# Side-chain replacements in a nanobody designed against a Pontibacter protein

The target is a response regulatory domain-containing protein from Pontibacter.

Target sequence: MYKLKHILIIDDDQINSLFSQIILEDADVSSLVSTCQSVPEALDFLRAAETMEETPFPDLILLDISMPSMDGFDFLDRYYALGYNARHKTFISMFTSYDEQDLLQRARKYEVVVGFITKPLSIPTLNSILALQDSTRAENNLP

Starting nanobody, numbered sequentially like the target: DVQLQASGGGSVQAGGSLRLSCVASQNVESLFNMGWYRQVPGSQRERVALIGGDTTDYAGSVEGRFTISRDNAKNSIYLQMNNLKPEDSAVYYCRAALFGVYWGQGTQVTVSS

A model of the two together, with the target as the first chain:
Amino acid sequence: MYKLKHILIIDDDQINSLFSQIILEDADVSSLVSTCQSVPEALDFLRAAETMEETPFPDLILLDISMPSMDGFDFLDRYYALGYNARHKTFISMFTSYDEQDLLQRARKYEVVVGFITKPLSIPTLNSILALQDSTRAENNLP
Amino acid sequence: DVQLQASGGGSVQAGGSLRLSCVASQNVESLFNMGWYRQVPGSQRERVALIGGDTTDYAGSVEGRFTISRDNAKNSIYLQMNNLKPEDSAVYYCRAALFGVYWGQGTQVTVSS
Repeated sequence: MYKLKHILIIDDDQINSLFSQIILEDADVSSLVSTCQSVPEALDFLRAAETMEETPFPDLILLDISMPSMDGFDFLDRYYALGYNARHKTFISMFTSYDEQDLLQRARKYEVVVGFITKPLSIPTLNSILALQDSTRAENNLP
Repeated sequence: DVQLQASGGGSVQAGGSLRLSCVASQNVESLFNMGWYRQVPGSQRERVALIGGDTTDYAGSVEGRFTISRDNAKNSIYLQMNNLKPEDSAVYYCRAALFGVYWGQGTQVTVSS
């Protein structure tokens, strides 16, 4: 059983977010897929998920780098400041375009960031998500 | 799948040094990040040092005493541990990220007074 509980997509491009949600739901890789179009919206969403118990806290976040006002690194800094990295086993994958390679180097310093997926989502990128599913189980069986 | 083998643990007196090695089954330059973690019985596994690209980061308790480094030619990372203290005693684990998280087997470090 290689199904995630909850994938959250954080991307200001509503068309890409919808397309990504449809692909993930059709592939049945997660019980729930949610989208947020800005960093403030995503932070509000995570606070609600942690306190209200209506949805599971995400086990995978697809995080766009370039967003207006607050970017993906602003999200990461707030995520750590709020202690989510210590309380949850969520993995974060950067969700990037080709022209963001220099920005990807900054993402490598964040422990919770385990890789990147190039937009748009495709069948090959779903294999990367499946690998994250396997790593989640392997972490629970650490020696 | 990324396979990791950690080595270099041992016993040393306080103030001594050890160097841990972790060999990866594939090119370490292609991994998103790697790191060293440690665990004492009854505690959570805690990050000691992380290396990703040209960026390094350290836990506050080891900063200035431990150095993480990478040797791409040997597909390895290292942890140079200087001025060791008894509280550094733990099982040390190597970790790598590449579209997932992979762990090596632990190597025991014991620092005596």

All structures, and all gains, losses and neutral effects reported here, are computational estimates rather than measurements.

## 1. F32V+F99D

Introducing F32V+F99D into the binder sharply lowers its predicted affinity. In the template, initially the starting design, CDR1 residue F32 rests against target A107, R108 and V113 through F116. CDR3 residue F99 lies against target G115, F116 and S128, and forms backbone hydrogen bonds with V114 and L132. The variant has no reliable pose, perhaps because both rings are lost together.

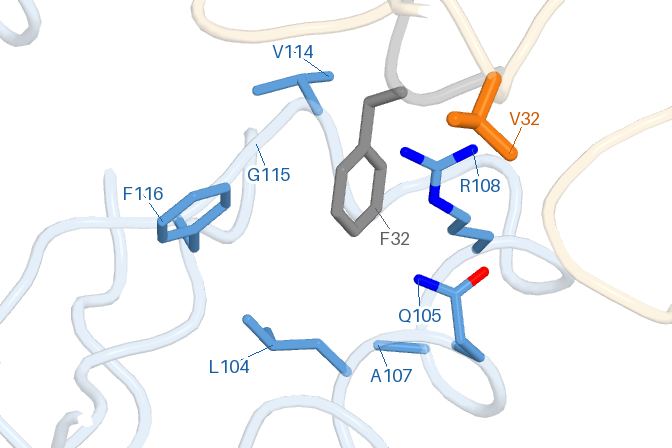
F32V near target R108, V114 and F116, overlaid on the template's pose, with the old side chain gray, the new one orange and target residues blue. Only one of the repeated predictions is pictured each time, with dashes for its possible hydrogen bonds; the description keeps to bonds found in a majority of the models.

## 2. F32V+T55N

With F32V+T55N, predicted binding suffers severely. CDR2 residue T55 lies against target K109, and asparagine exchanges its branched side chain for a more polar amide. Keeping binder F99 does not preserve a dependable pose, and neither replacement can be singled out.

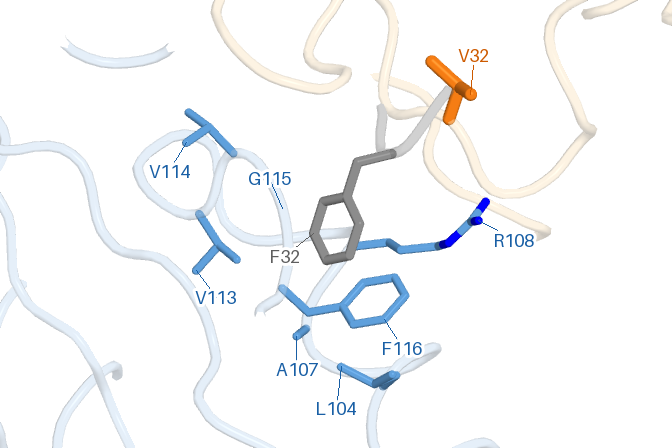
F32V, overlaid on the template's pose, beside target R108, V113 and F116.

## 3. L31F+T55N+F99D

The modeled combination L31F+T55N+F99D appears to impair binding greatly. CDR1 residue L31 hydrogen-bonds to target R108 through its backbone, which phenylalanine could also do. The variant cannot be placed with confidence even though binder F32 remains, so the template stands.

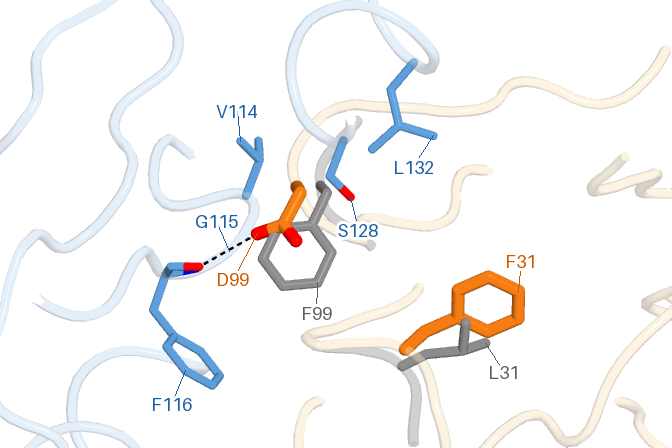
F99D and L31F, shown with target V114, F116, S128 and L132.

## 4. G53Y+V101Y

It seems that G53Y+V101Y, placed in the template, is highly unfavorable to predicted binding. CDR2 residue G53 only grazes target Q105 and R108. CDR3 residue V101 sits against target F91, with its backbone hydrogen-bonded to S135. No trustworthy pose emerges, and either tyrosine may be too bulky for its site.

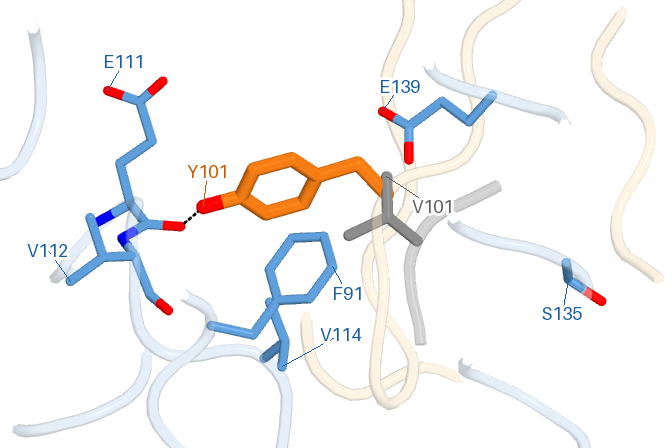
V101Y near target F91, V114, S135 and E139.

## 5. F32V+T55N+F99D

Taken as a set, F32V+T55N+F99D strongly disfavors modeled binding. It removes both rings beside target G115 and F116 and alters the side chain facing target K109. As with its constituent pairs in trials 1 and 2, the pose is unresolved.

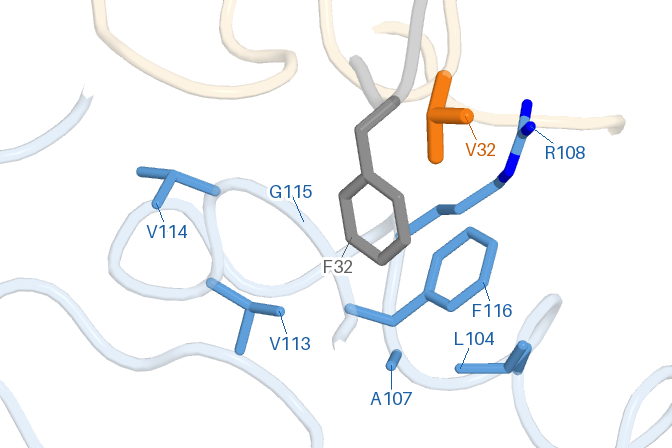
F32V, superposed on the template's pose, with target A107, R108 and F116.

## 6. L31E+V101I

For L31E+V101I, the prediction is much worse binding. Glutamate might be expected to suit target R108, but the template's hydrogen bond there uses the backbone of binder L31. Isoleucine adds only a methylene group beside target F91. No convincing pose results, and the original contacts do not explain why.

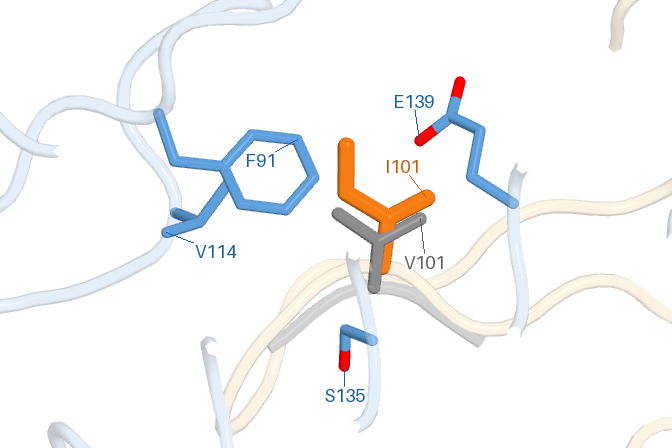
V101I, overlaid on the template's pose, near target F91, V114 and S135.

## 7. L31F+F32V

Introducing L31F+F32V raises predicted affinity, and this variant becomes the template. Binder F31 keeps the backbone hydrogen bond to target R108. Binder V32 gives up target A107 but still meets R108 and V113 through F116, and its backbone now also bonds to R108.

Nearby, binder N33 gains a hydrogen bond to the backbone of target Y110, and binder L50 comes against target E111. The smaller valine may let CDR1 settle more closely, but it appears in large losses in trials 1, 2 and 5, so the credit belongs to the pair.

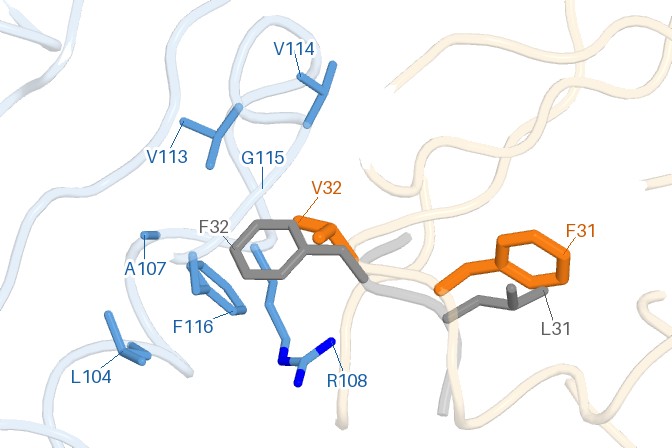
F32V and L31F with target R108, V113, V114 and F116.

## 8. T55N+L98R+F99D

With T55N+L98R+F99D, computed binding suffers heavily. Binder N55 contacts target K109 more closely than threonine does, while CDR3 residue R98, like the leucine it replaces, only skims the target around V114.

The main change is at binder position 99. The template's phenylalanine covers target G115, F116, I117, S128 and L132 and pairs its backbone with that of V114. The aspartate loses that pairing and makes only glancing contacts, which plausibly contributes to the decline.

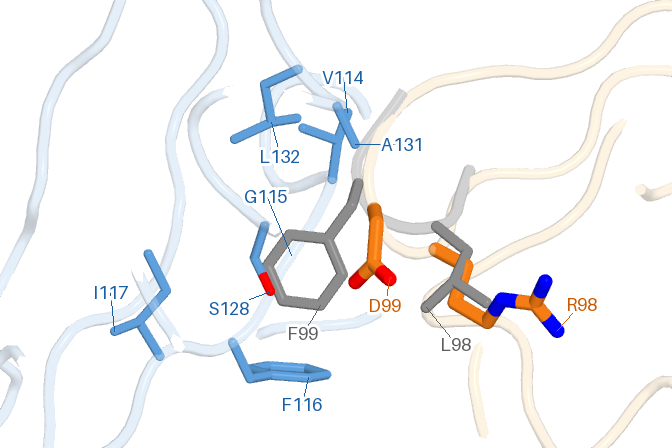
F99D and L98R beside target V114, F116, S128 and L132.

## 9. V32F+T55S+F99Q

The modeled combination V32F+T55S+F99Q appears to leave binding about the same, and the template is retained. Binder F32 regains target A107 while keeping the backbone bond to R108, and binder S55 remains marginal at target K109.

Binder Q99 loses the ring's packing but preserves the backbone pairing with target V114 and adds a hydrogen bond to the F116 backbone. Framework residue R47 also reaches target E111. These gains may offset the lost nonpolar contact.

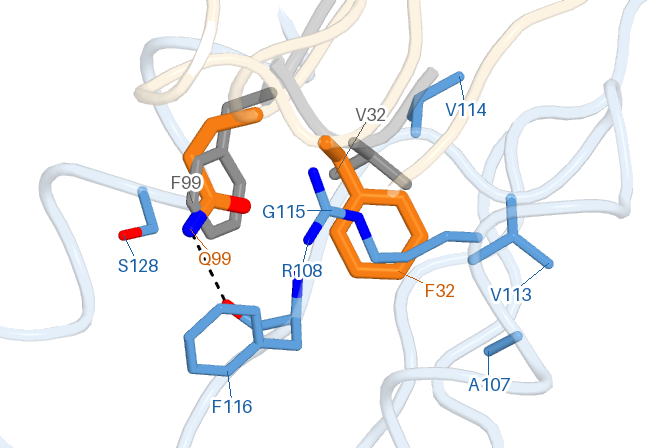
V32F and F99Q with target R108, V114, F116 and S128.

## 10. T55N+F99D

Placed in the template, T55N+F99D seems very unfavorable to predicted binding. It alters a light contact with target K109 and removes the ring lying against target F116, I117 and L132. This is the variant of trial 8 without L98R, and here no reliable pose is found.

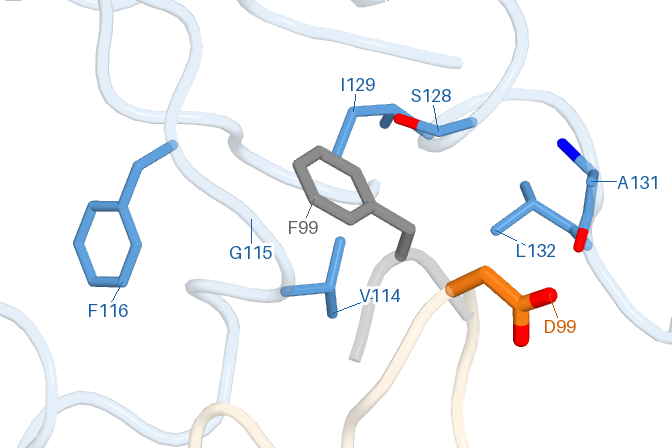
F99D near target V114, F116, S128 and L132.

## 11. G53A+R95Q+F99W

Taken together, G53A+R95Q+F99W strongly disfavors computed binding. CDR3 residue R95 hydrogen-bonds to the backbone of target E111, which the shorter, uncharged glutamine may not reach. Tryptophan enlarges the ring beside target F116, and alanine adds a methyl group near target Q105 and R108. With the pose uncertain, these effects cannot be separated.

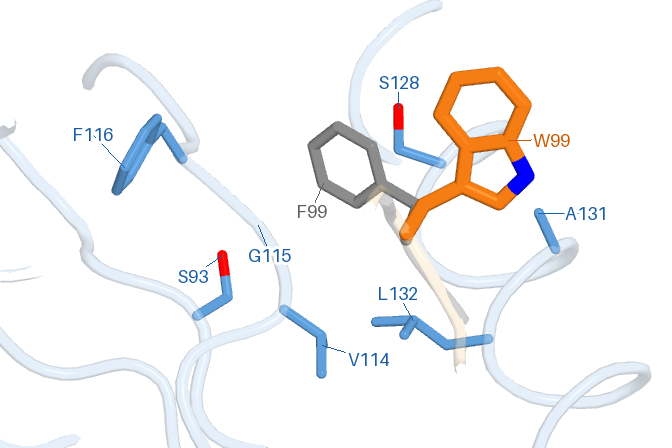
F99W, overlaid on the template's pose, among target F116, S128 and L132.

## 12. A97L+G100Q

For A97L+G100Q, the prediction is far weaker binding. In CDR3, A97 sits against target V114, and G100 brushes target F91, V114, L132 and S135. The variant has no dependable pose. Larger side chains may crowd this close approach, and replacing glycine also restricts the backbone.

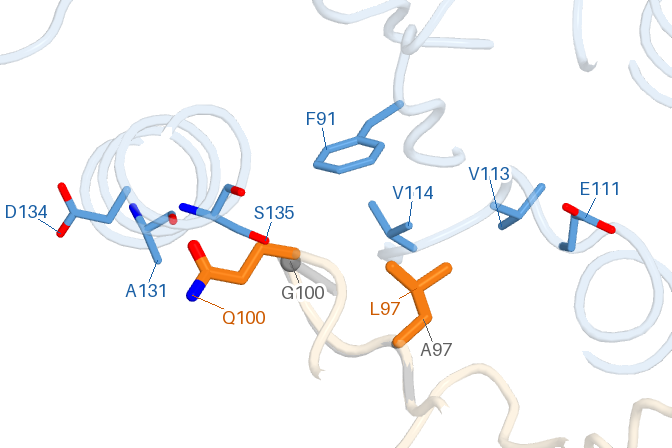
A97L and G100Q, superposed on the template's pose, near target F91, V114 and S135.

## 13. V32Q+G100M

Introducing V32Q+G100M greatly lowers predicted affinity, and the complex cannot be modeled with confidence. Glutamine brings a polar amide to the largely nonpolar patch that binder V32 covers around target V113 and F116. Methionine again puts bulk in place of binder G100, and either change could be responsible.

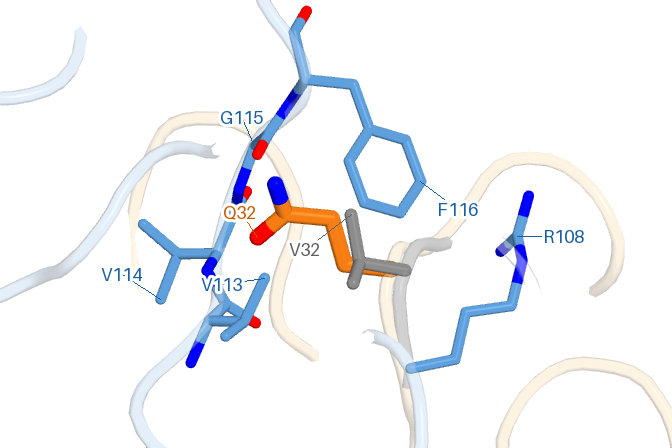
V32Q, overlaid on the template's pose, beside target R108, V113 and F116.

## 14. V28I+L98R+F99D

With V28I+L98R+F99D, predicted binding improves, and this variant becomes the template. CDR1 position 28 has no persistent target contact before or after, and binder R98 only brushes target V114.

Binder D99 gives up most of the ring's packing, but it keeps the backbone pairing with target V114 and hydrogen-bonds to S128, whose hydroxyl is a natural partner for a carboxylate. Binder G100 now also pairs with the V114 backbone, and binder V101 gains contact with that residue.

Trial 8 differs only in having T55N instead of V28I, so the effect of aspartate appears to depend on its context. The contacts do not show whether adding I28 or keeping T55 matters more.

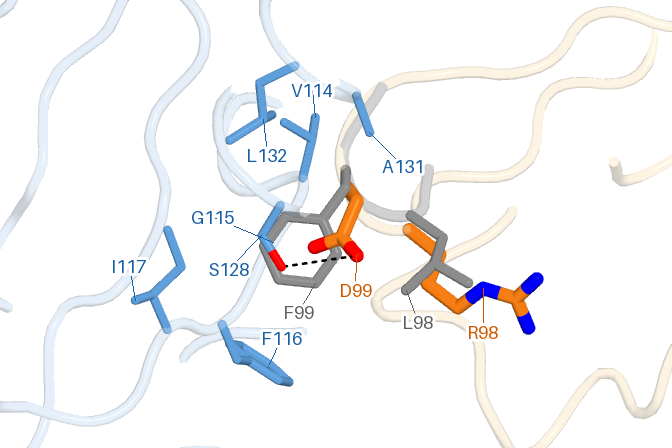
F99D and L98R with target V114, F116, S128 and L132.

## 15. N33L+G100A

The modeled pair N33L+G100A appears to impair binding severely, and the template is retained. CDR1 residue N33 hydrogen-bonds to the backbone of target R108, Y110 and V113, which a leucine side chain cannot do. Alanine may also disturb the pairing of binder G100 with target V114. No credible pose remains to distinguish these explanations.

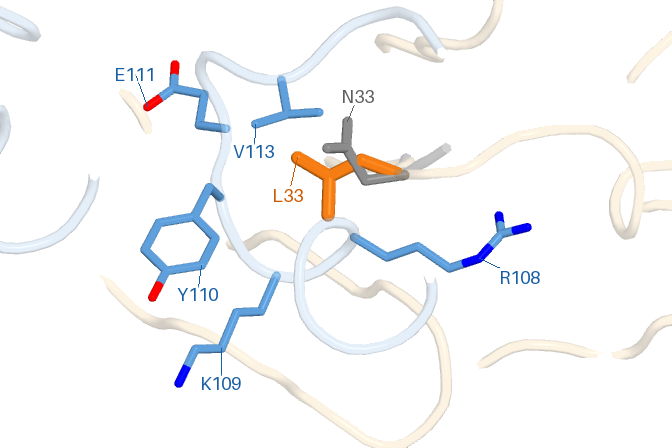
N33L, overlaid on the template's pose, near target R108, Y110 and V113.

## Final design and target preferences

The best design comes from trial 14 and carries V28I+L31F+F32V+L98R+F99D. It is predicted to bind far better than the starting design, with a confidently modeled interface.

Final sequence: DVQLQASGGGSVQAGGSLRLSCVASQNIESFVNMGWYRQVPGSQRERVALIGGDTTDYAGSVEGRFTISRDNAKNSIYLQMNNLKPEDSAVYYCRAARDGVYWGQGTQVTVSS

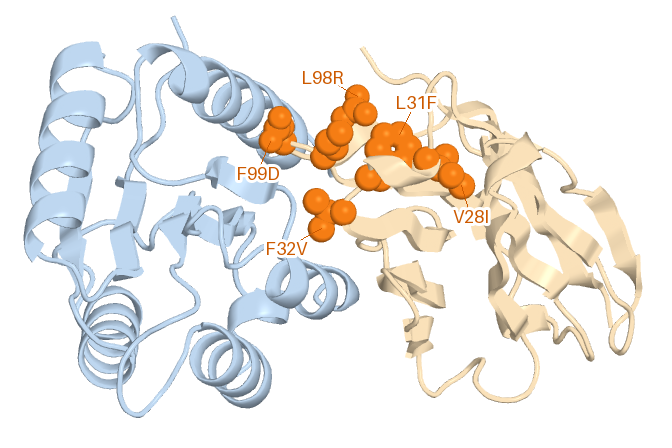
The whole final complex, with the target pale blue, the binder pale orange and the side chains that differ from the start as orange spheres.

The predictions favor a binder that meets the target's backbone from R108 to V114 with hydrogen bonds. In CDR1, this means the amide of N33, with the backbone of positions 31 and 32 also bonding to target R108. Position 32 suits a nonpolar side chain, valine or phenylalanine, against target V113 through F116.

In CDR3, the favored arrangement pairs the backbones of positions 99 and 100 with target V114, flanked by the compact A97 and V101. Position 99 can offer phenylalanine for packing, glutamine for the target F116 backbone or, in the right context, aspartate for target S128.

Around target E111, the model favors hydrogen-bond donors and positive charge: binder Y37 bonds to it, R47 forms a salt bridge and R95 engages its backbone. Binder T55 rests against target K109, and framework W103 contacts target E139 and L142.

The predictions argue against T55N, enlarging binder G53, A97, G100 or V101, placing glutamate at 31, glutamine at 32 or tryptophan at 99, and replacing N33 or R95. Each occurs only in combinations with much worse predicted binding, so these cautions are inferences, since none is tested alone.